How does a binder grip a patch where hydrophobic side chains, acidic groups and exposed backbone lie side by side? It has to cover the nonpolar surface while giving partners to the polar groups it takes away from water. That is the problem a nanobody (VHH) faces on a fibronectin type-III domain-containing protein from Cafeteria roenbergensis. Nothing here is measured in a lab: the structures are computed, and each effect is judged from the predicted interface.

Target, possibly one domain of the full protein: MAAASADGAAPPKPDPPLPQNPQEESIDLEWAAVAGATGYIVLVRLFPEPFESAKEHFVLGDACKTTVSPLRPTSTYGFRLVAVRGTARSEPSEECMMDTQAADCTPKERKCAVM

Starting nanobody: QVQLVESGGGLVQAGGSLKVSCAASGRTFSTLTVAWFRQAPGKEREFVSGINYLGSTKYADSVKGRFTISRDNTKNTVSLQMDSLKPEDTAVYYCAALYGYRGGDFREEYFSYWGQGTQVTVSS

This is the structural model for those sequences.
């Protein structure tokens, strides 16, 4: 029982997050809780930008899900999950990818174009 | 790091059936999208069928109605049941995977992980 001696250690590398519910400008992600994590960061890149230029999306509290927004419609995004314990960060997960949906241009939603 | 291993290839008579399987390593199989590609001698590799992590499927026109893709998340496998086989189906069959899903387009350059292939030969 050496829990105190493990304080400050980085969490293990997470599994990739599961992308869901793609919309025109957002994508939901969820994942399994990582042992020892107190929070999470999602690294977000717009394909084909390299992951070294990915932006950080901070997850509220210790939630194991998030909605990433705003995103560009009709675009491919890559995501990697980072688990956080205090100031220590895990290695990033393997990348998962998901496309946003196309922008909705149906006539009933084009009021501004008429005006 | 995902490792993919194909099995089930072999020699079969035209009109016959064969099932090829793709086993994936790791506990994150349920988030993989998996596709089958094939390459006949002297031809470019072509898409055959795919199944995304949500269970949605797609088929190349040349195999629709004859091939059925399925996945088993408890065994970490994706299978391709090939019925009514033709000599034109002779090829090396590769499984490929990515985490997530990229539209409805199963272009081979989207896939990060590849197996080594299994030979399917259909005799006339």
């Amino acid at each position: 029982m050496a829990a105190a001696s493990a304080d400050g250690a980085a969490p293990p590398k997470p599994d990739p997050p599961l992308p869901q519910n793609p919309q025109e400008e957002s994508i939901d992600l969820e994942w399994a809780a990582v042992a020892g994590a107190t929070g999470y960061i999602v690294l977000v890149r717009l394909f084909p930008e390299p992951f070294e230029s990915a932006k950080e999306h901070f997850v509220l509290g210790d939630a194991c899900k998030t909605t990433v927004s705003p995103l560009r419609p009709t675009s491919t995004y890559g995501f990697r999950l980072v688990a956080v314990r205090g100031t220590a960060r895990s290695e990033p997960s393997e990348e998962c990818m998901m496309d946003t949906q196309a922008a909705d241009c149906t006539p009933k939603e084009r009021k501004c174009a008429v005006m | 790091q995902v490792q993919l291993v194909e099995s089930g290839g072999g020699l079969v008579q035209a009109g016959g059936s064969l099932k090829v399987s793709c086993a994936a390593s790791g506990r994150t199989f349920s988030t993989l999208t998996v596709a089958w590609f094939r390459q006949a001698p002297g031809k470019e590799r072509e898409f055959v069928s795919g199944i995304n992590y949500l269970g949605s499927t797609k088929y190349a026109d040349s195999v629709k109605g004859r091939f059925t893709i399925s996945r088993d998340n408890t065994k970490n496998t994706v299978s391709l049941q090939m019925d009514s086989l033709k000599p034109e189906d002779t090829a090396v069959y590769y499984c490929a995977a990515l985490y997530g899903y990229r539209g409805g387009d199963f272009r081979e350059e989207y896939f990060s992980y590849w197996g080594q292939g299994t030979q399917v030969t259909v005799s006339s």

Numbering runs sequentially along each chain and follows no antibody scheme. The target site comprises strand residues L18, P19, T76 and C96 to D99, with loop residues D15, P16, F47, E94 and E95. The binder's CDR1 meets target D15 and L18, its CDR2 meets L18 and P19, and its CDR3 lies along the stretch from E94 to D99.

## Candidate 1: Y113H

Binder Y113, at the end of CDR3, hydrogen-bonds to target E94. With histidine in its place, computed binding is about the same, and the starting design stays.

Histidine keeps the bond to E94, while binder G103 loses its backbone hydrogen bond to target D99. Both rings can donate a hydrogen bond to a carboxylate, which probably explains the tolerance.

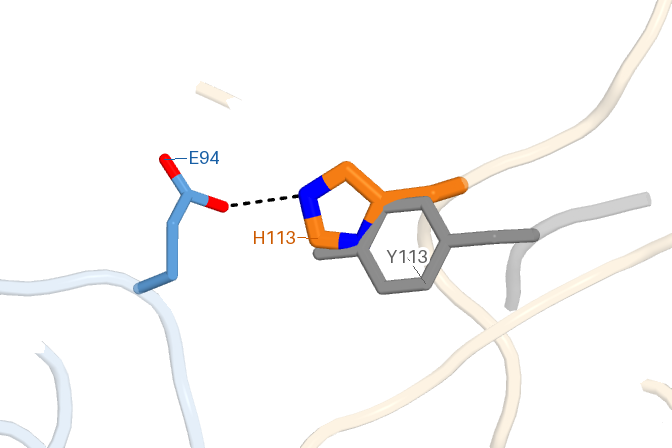
Y113H beside target E94, with the old side chain in gray, the new one in orange and the target in blue. In every panel, a dashed line is a polar contact in that particular model; the text goes by what most predictions agree on, which may be fewer bonds.

## Candidate 2: R102W

In CDR3, binder R102 lies against target F47, T76 and M97. The tryptophan replacement is predicted to bind better and becomes the best design so far.

W102 rests on a different patch, target P22 and M98, while binder Y110 takes up contact with T76 and M97. The hydrogen bond from binder G103 to target D99 is lost. The gain may reflect this redistribution of nonpolar contacts as much as the indole itself.

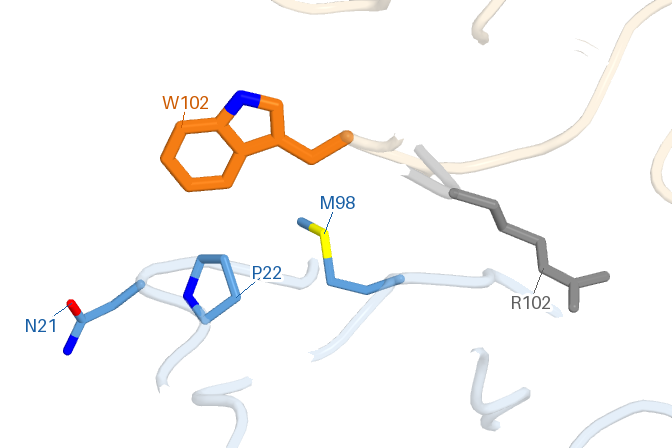
R102W with target N21, P22 and M98, the old binder overlaid on the new pose.

## Candidate 3: Y101K

Binder Y101, in CDR3, forms a backbone-to-backbone hydrogen bond with target M97 and leans on D99. When it becomes lysine, computed binding goes up, and K101 is carried forward with W102.

Lysine keeps the backbone bond, packs against M97 and forms a salt bridge with D99, although binder L98 loses contact with M97. Lysine seems to suit both neighbours, offering methylene groups to the methionine and a positive tip to the aspartate.

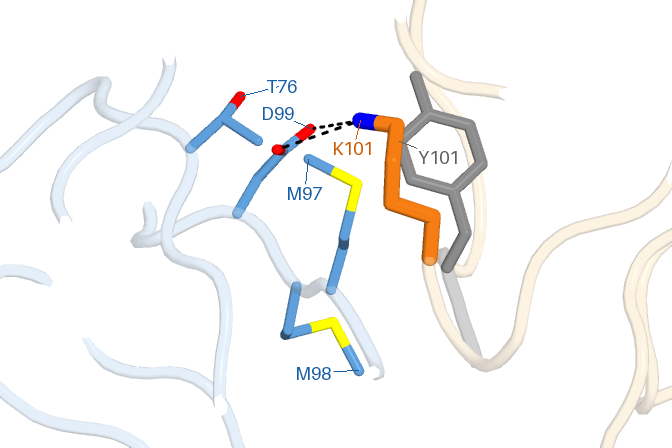
Y101K among target T76, M97, M98 and D99.

## Candidate 4: K101L

Leucine replaces binder K101, which bonds to the backbone of target M97, packs against that residue and pairs with D99. Computed binding goes down sharply, so lysine stays.

L101 retains only the backbone bond, and binder L98 regains contact with M97. The likely cost is the loss of lysine's packing and salt bridge, since leucine has neither its reach nor its charge.

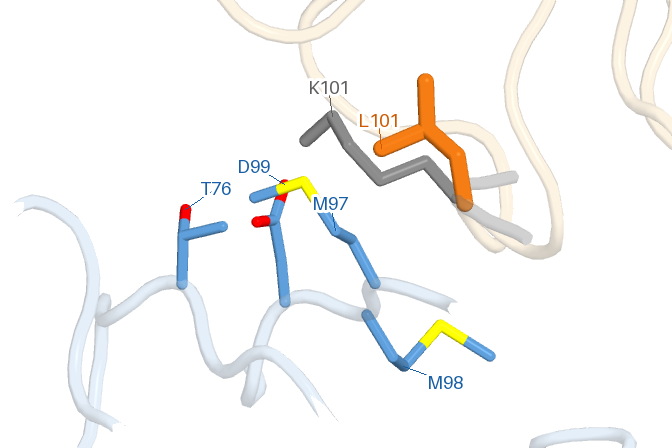
K101L with target T76, M97, M98 and D99.

## Candidate 5: K101F

The same binder lysine, partner to target M97 and D99, now becomes phenylalanine. This candidate is predicted to bind worse and is dropped.

F101 touches target M98 but makes neither the salt bridge nor the backbone bond. Binder L98 gains contact with M97, and binder W102 leaves target P22. Tyrosine, leucine and phenylalanine all trail lysine, suggesting that charge matters more here than hydrophobic bulk.

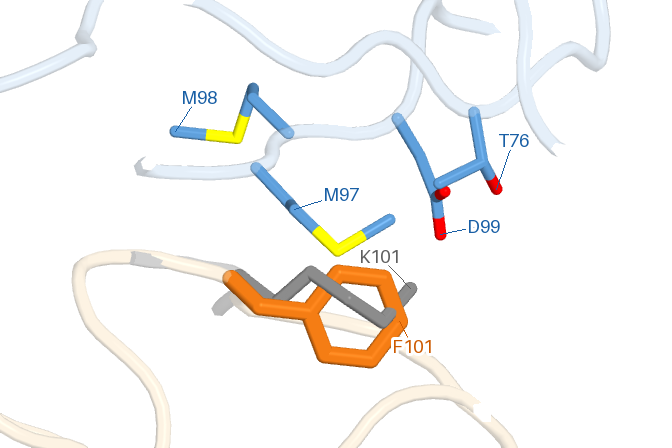
K101F near target T76, M97, M98 and D99.

## Candidate 6: G103K

Binder G103, in CDR3, only grazes target D99. With lysine here, computed binding goes down, and glycine is kept.

K103 also only grazes D99 and forms no salt bridge. A nearby opposite charge is apparently of little use unless the geometry lets the two groups pair.

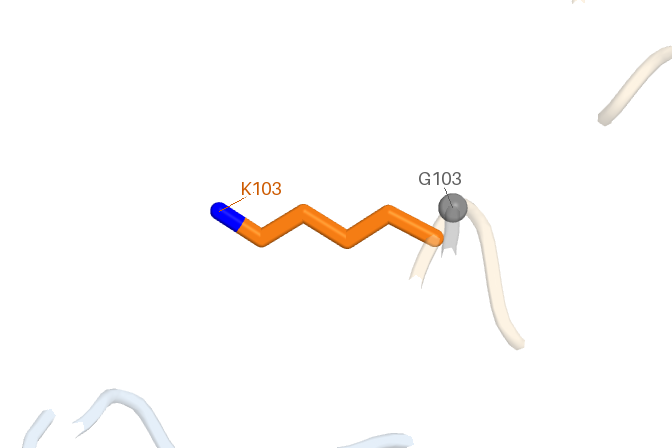
G103K, with no target residue close enough to be drawn.

## Candidate 7: G103R

Arginine takes the place of binder G103 and its faint contact with target D99. The result is predicted to bind worse and is not kept.

R103 does lie against D99, but without a salt bridge. Since both larger residues lose ground, the loop may need glycine's backbone freedom or small size, although the contacts do not establish this.

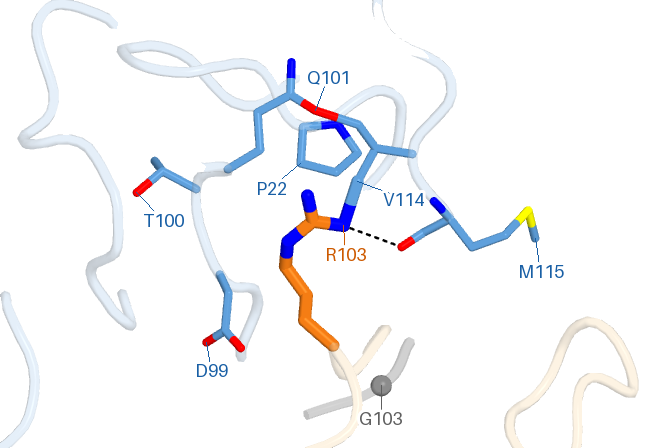
G103R with target P22, D99, T100, Q101, V114 and M115.

## Candidate 8: Y53A

In CDR2, binder Y53 covers target L18 and hydrogen-bonds to the backbone of P19. Trimming it to alanine leaves computed binding essentially unchanged, and the best design so far keeps tyrosine.

A53 has no lasting contact with the target, but binder W102 shifts from target P22 onto L18 and P19. The tryptophan may be compensating, so Y53 need not be dispensable in other backgrounds.

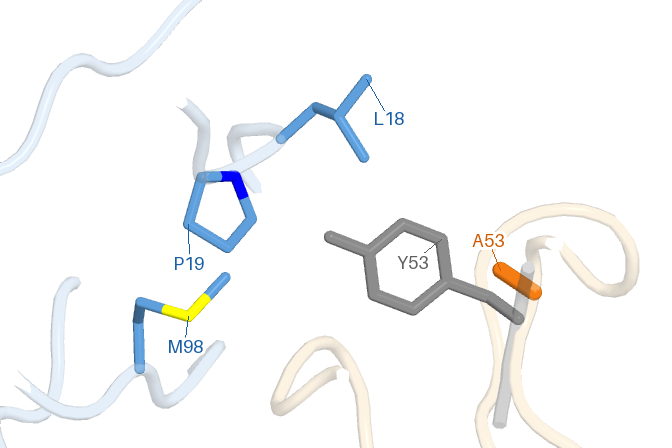
Y53A beside target L18, P19 and M98.

## Candidate 9: T28W

Binder T28, in CDR1, sits against target D15. The tryptophan version is predicted to bind far worse, and threonine remains.

W28 hardly reaches D15. Farther away, binder Y53 loses its packing on target L18 and binder K101 its packing on target M97, which binder L98 now touches. The indole may be too bulky to settle here, disturbing the fit across the site.

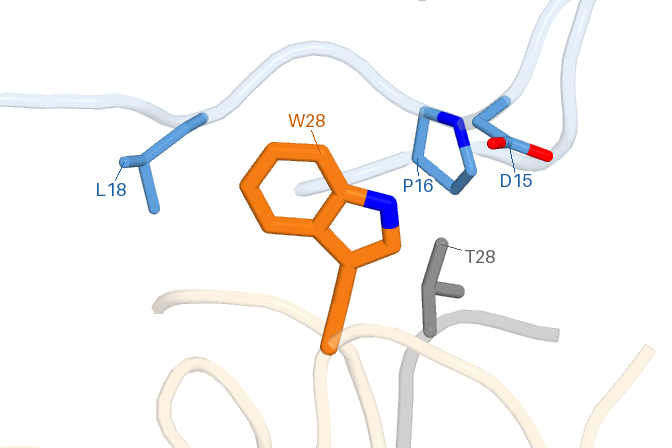
T28W near target D15, P16 and L18.

## Candidate 10: W102T

Threonine replaces binder W102, which rests on target P22 and M98. Computed binding goes up, and the best design so far now carries K101 and T102.

T102 merely brushes M98, and no new contacts appear elsewhere, so the contacts do not explain the gain. One possibility is that a small, beta-branched residue favors a loop shape suited to the target.

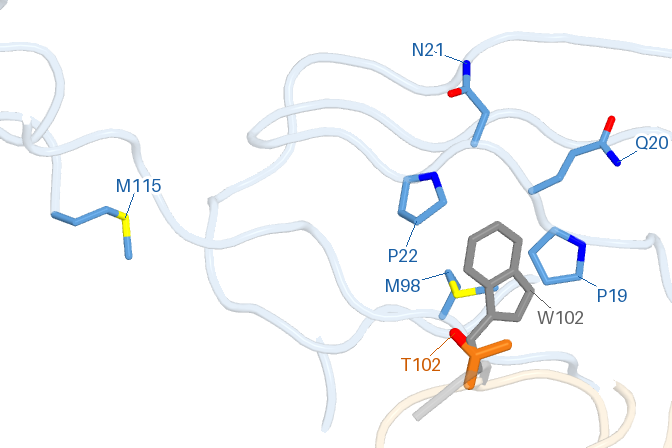
W102T with target P19, Q20, N21, P22, M98 and M115.

## Candidate 11: R107W

Binder R107 is in CDR3 but makes no persistent contact with the target. Changing it to tryptophan has little effect on predicted binding, and arginine stays.

W107 finds no steady partner either. A large hydrophobic group presumably adds little unless it is held against a surface.

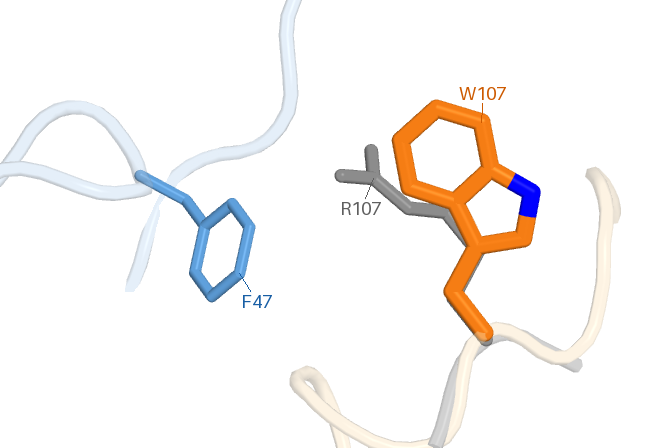
R107W shown with target F47.

## Candidate 12: Y110F

Binder Y110, in CDR3, contacts target F47 and M97. With phenylalanine, computed binding holds about level, and the replacement is not adopted.

F110 keeps both contacts and also touches target T76. The ring appears to do the work, with little contribution from the hydroxyl.

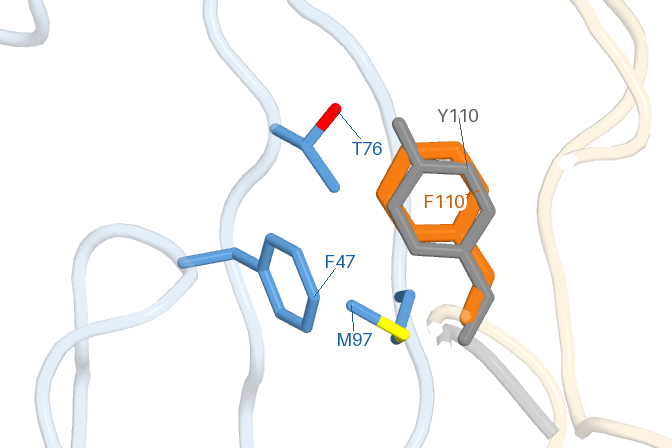
Y110F against target F47, T76 and M97.

## Candidate 13: Y99L

Binder Y99, in CDR3, packs against target P16, E94 and C96, and its backbone hydrogen-bonds to that of M97. Leucine here sends computed binding far down, so tyrosine is retained.

L99 preserves the backbone bond and the contacts with P16 and C96 but loses E94, and binder T28 comes off target D15. The longer, flat ring probably spans this surface in a way leucine cannot.

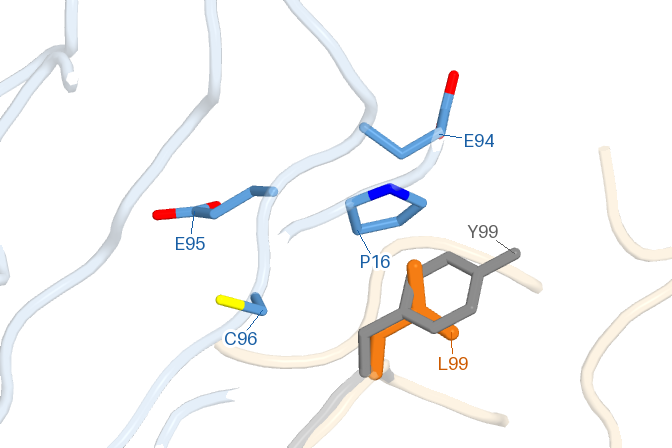
Y99L among target P16, E94, E95 and C96.

## Candidate 14: Y99Q

Glutamine now replaces binder Y99, with its contacts to target P16, E94, C96 and M97. This candidate is predicted to bind much worse and is set aside.

The binder shifts on the target, leaving Q99 with only a glancing contact at target P19. Binder T28 loses target D15, and binder Y113 loses its bond to E94. Together with the leucine result, this suggests that tyrosine anchors the whole arrangement.

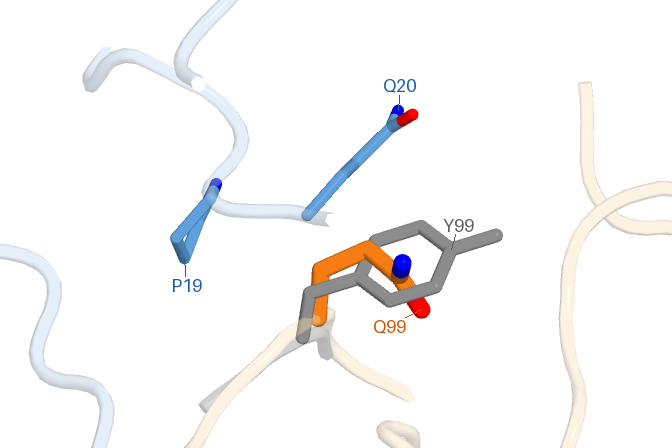
Y99Q with target P19 and Q20, the old binder overlaid on the new pose.

## Candidate 15: T28N

Binder T28, resting against target D15, becomes asparagine. Predicted binding is much the same, and the best design so far is unchanged.

N28 keeps the packing and adds a hydrogen bond to D15. Such a bond may bring little net benefit, because both partners must give up bonds to water to form it.

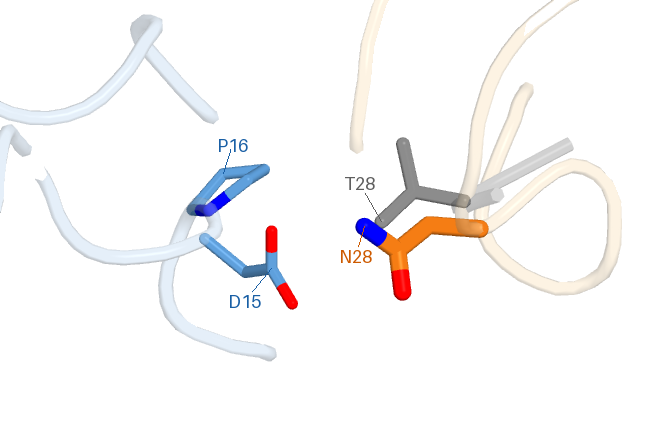
T28N beside target D15 and P16.

## Candidate 16: T28L

Leucine replaces the same binder threonine next to target D15. The design is predicted to bind better, and L28 joins K101 and T102.

L28 packs against both D15 and target P16. A medium-sized nonpolar side chain seems to fit, reaching the proline ring that threonine and asparagine miss without the bulk of tryptophan.

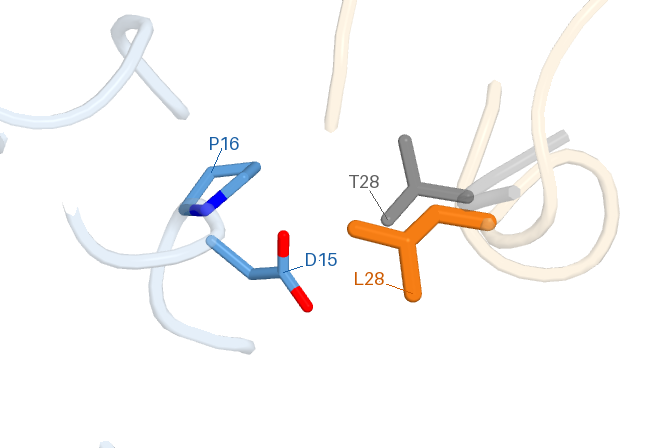
T28L beside target D15 and P16.

## Candidate 17: T102S

Binder T102 makes only slight contact with target M98. When serine replaces it, removing one methyl group, computed binding goes down, and threonine is kept.

S102 actually packs against M98. Binder Y53 moves from target L18 to M98, and binder L98 gains target M97. Closer contact with M98 is evidently no guide here: threonine outdoes both serine and tryptophan, perhaps because its branch helps shape the loop.

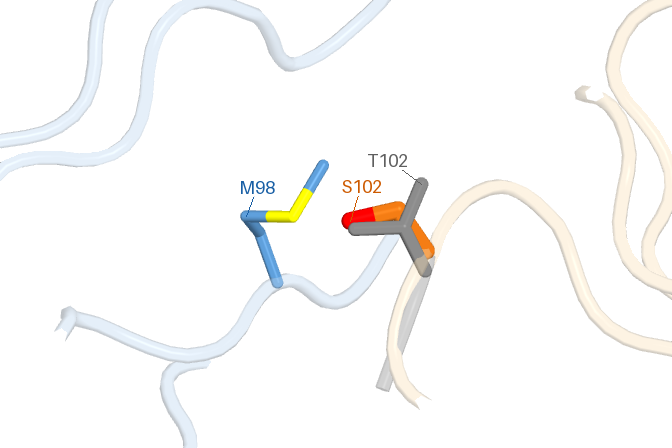
T102S next to target M98.

## Candidate 18: Y110I

In the best design so far, binder Y110 covers target F47, T76 and M97. The isoleucine replacement is predicted to bind worse and is not carried forward.

I110 reaches only F47, and binder K101 loses its packing on M97. New contacts from binder R27 to target D15 and binder L98 to M97 do not appear to compensate. As phenylalanine is tolerated, the position probably needs the breadth of an aromatic ring.

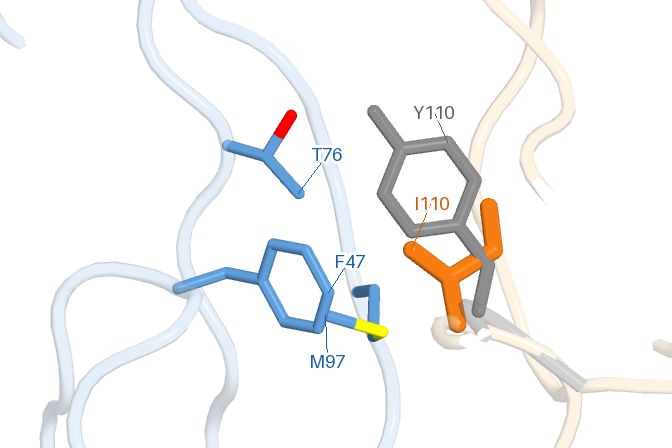
Y110I with target F47, T76 and M97.

## What this target wants from a binder

The best design overall is candidate 16, which differs from the start by T28L+Y101K+R102T. It is predicted to bind far better than the starting nanobody, and its interface is modelled with confidence.

Final design: QVQLVESGGGLVQAGGSLKVSCAASGRLFSTLTVAWFRQAPGKEREFVSGINYLGSTKYADSVKGRFTISRDNTKNTVSLQMDSLKPEDTAVYYCAALYGKTGGDFREEYFSYWGQGTQVTVSS

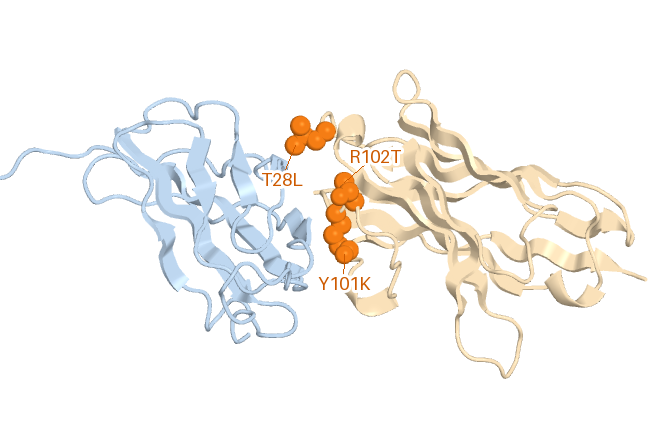
The final complex, with the target in pale blue, the binder in pale orange and the side chains that differ from the start as orange spheres.

The predictions favor a CDR3 that bonds to the backbone of target M97 through binder positions 99 and 101. They favor tyrosine at binder 99, spanning target P16, E94 and C96, and lysine at binder 101, lying along M97 and pairing with target D99. Binder 110 does best with an aromatic ring over target F47, T76 and M97, while either tyrosine or histidine at binder 113 supplies the hydrogen bond to E94.

In CDR1, the favored residue at binder 28 is leucine, covering target D15 and P16 beside the salt bridge from binder R27 to D15. Among the residues tried, threonine at binder 102 and glycine at 103 are preferred despite scant contact, possibly for the loop shape they allow.

The predictions argue against losing the ring at binder 99 or 110, exchanging the charge at 101 for a hydrophobic group, putting tryptophan at 28, or adding long basic side chains at 103. Across the site, they favor charge where it can form a salt bridge and nonpolar groups sized to the surface they cover.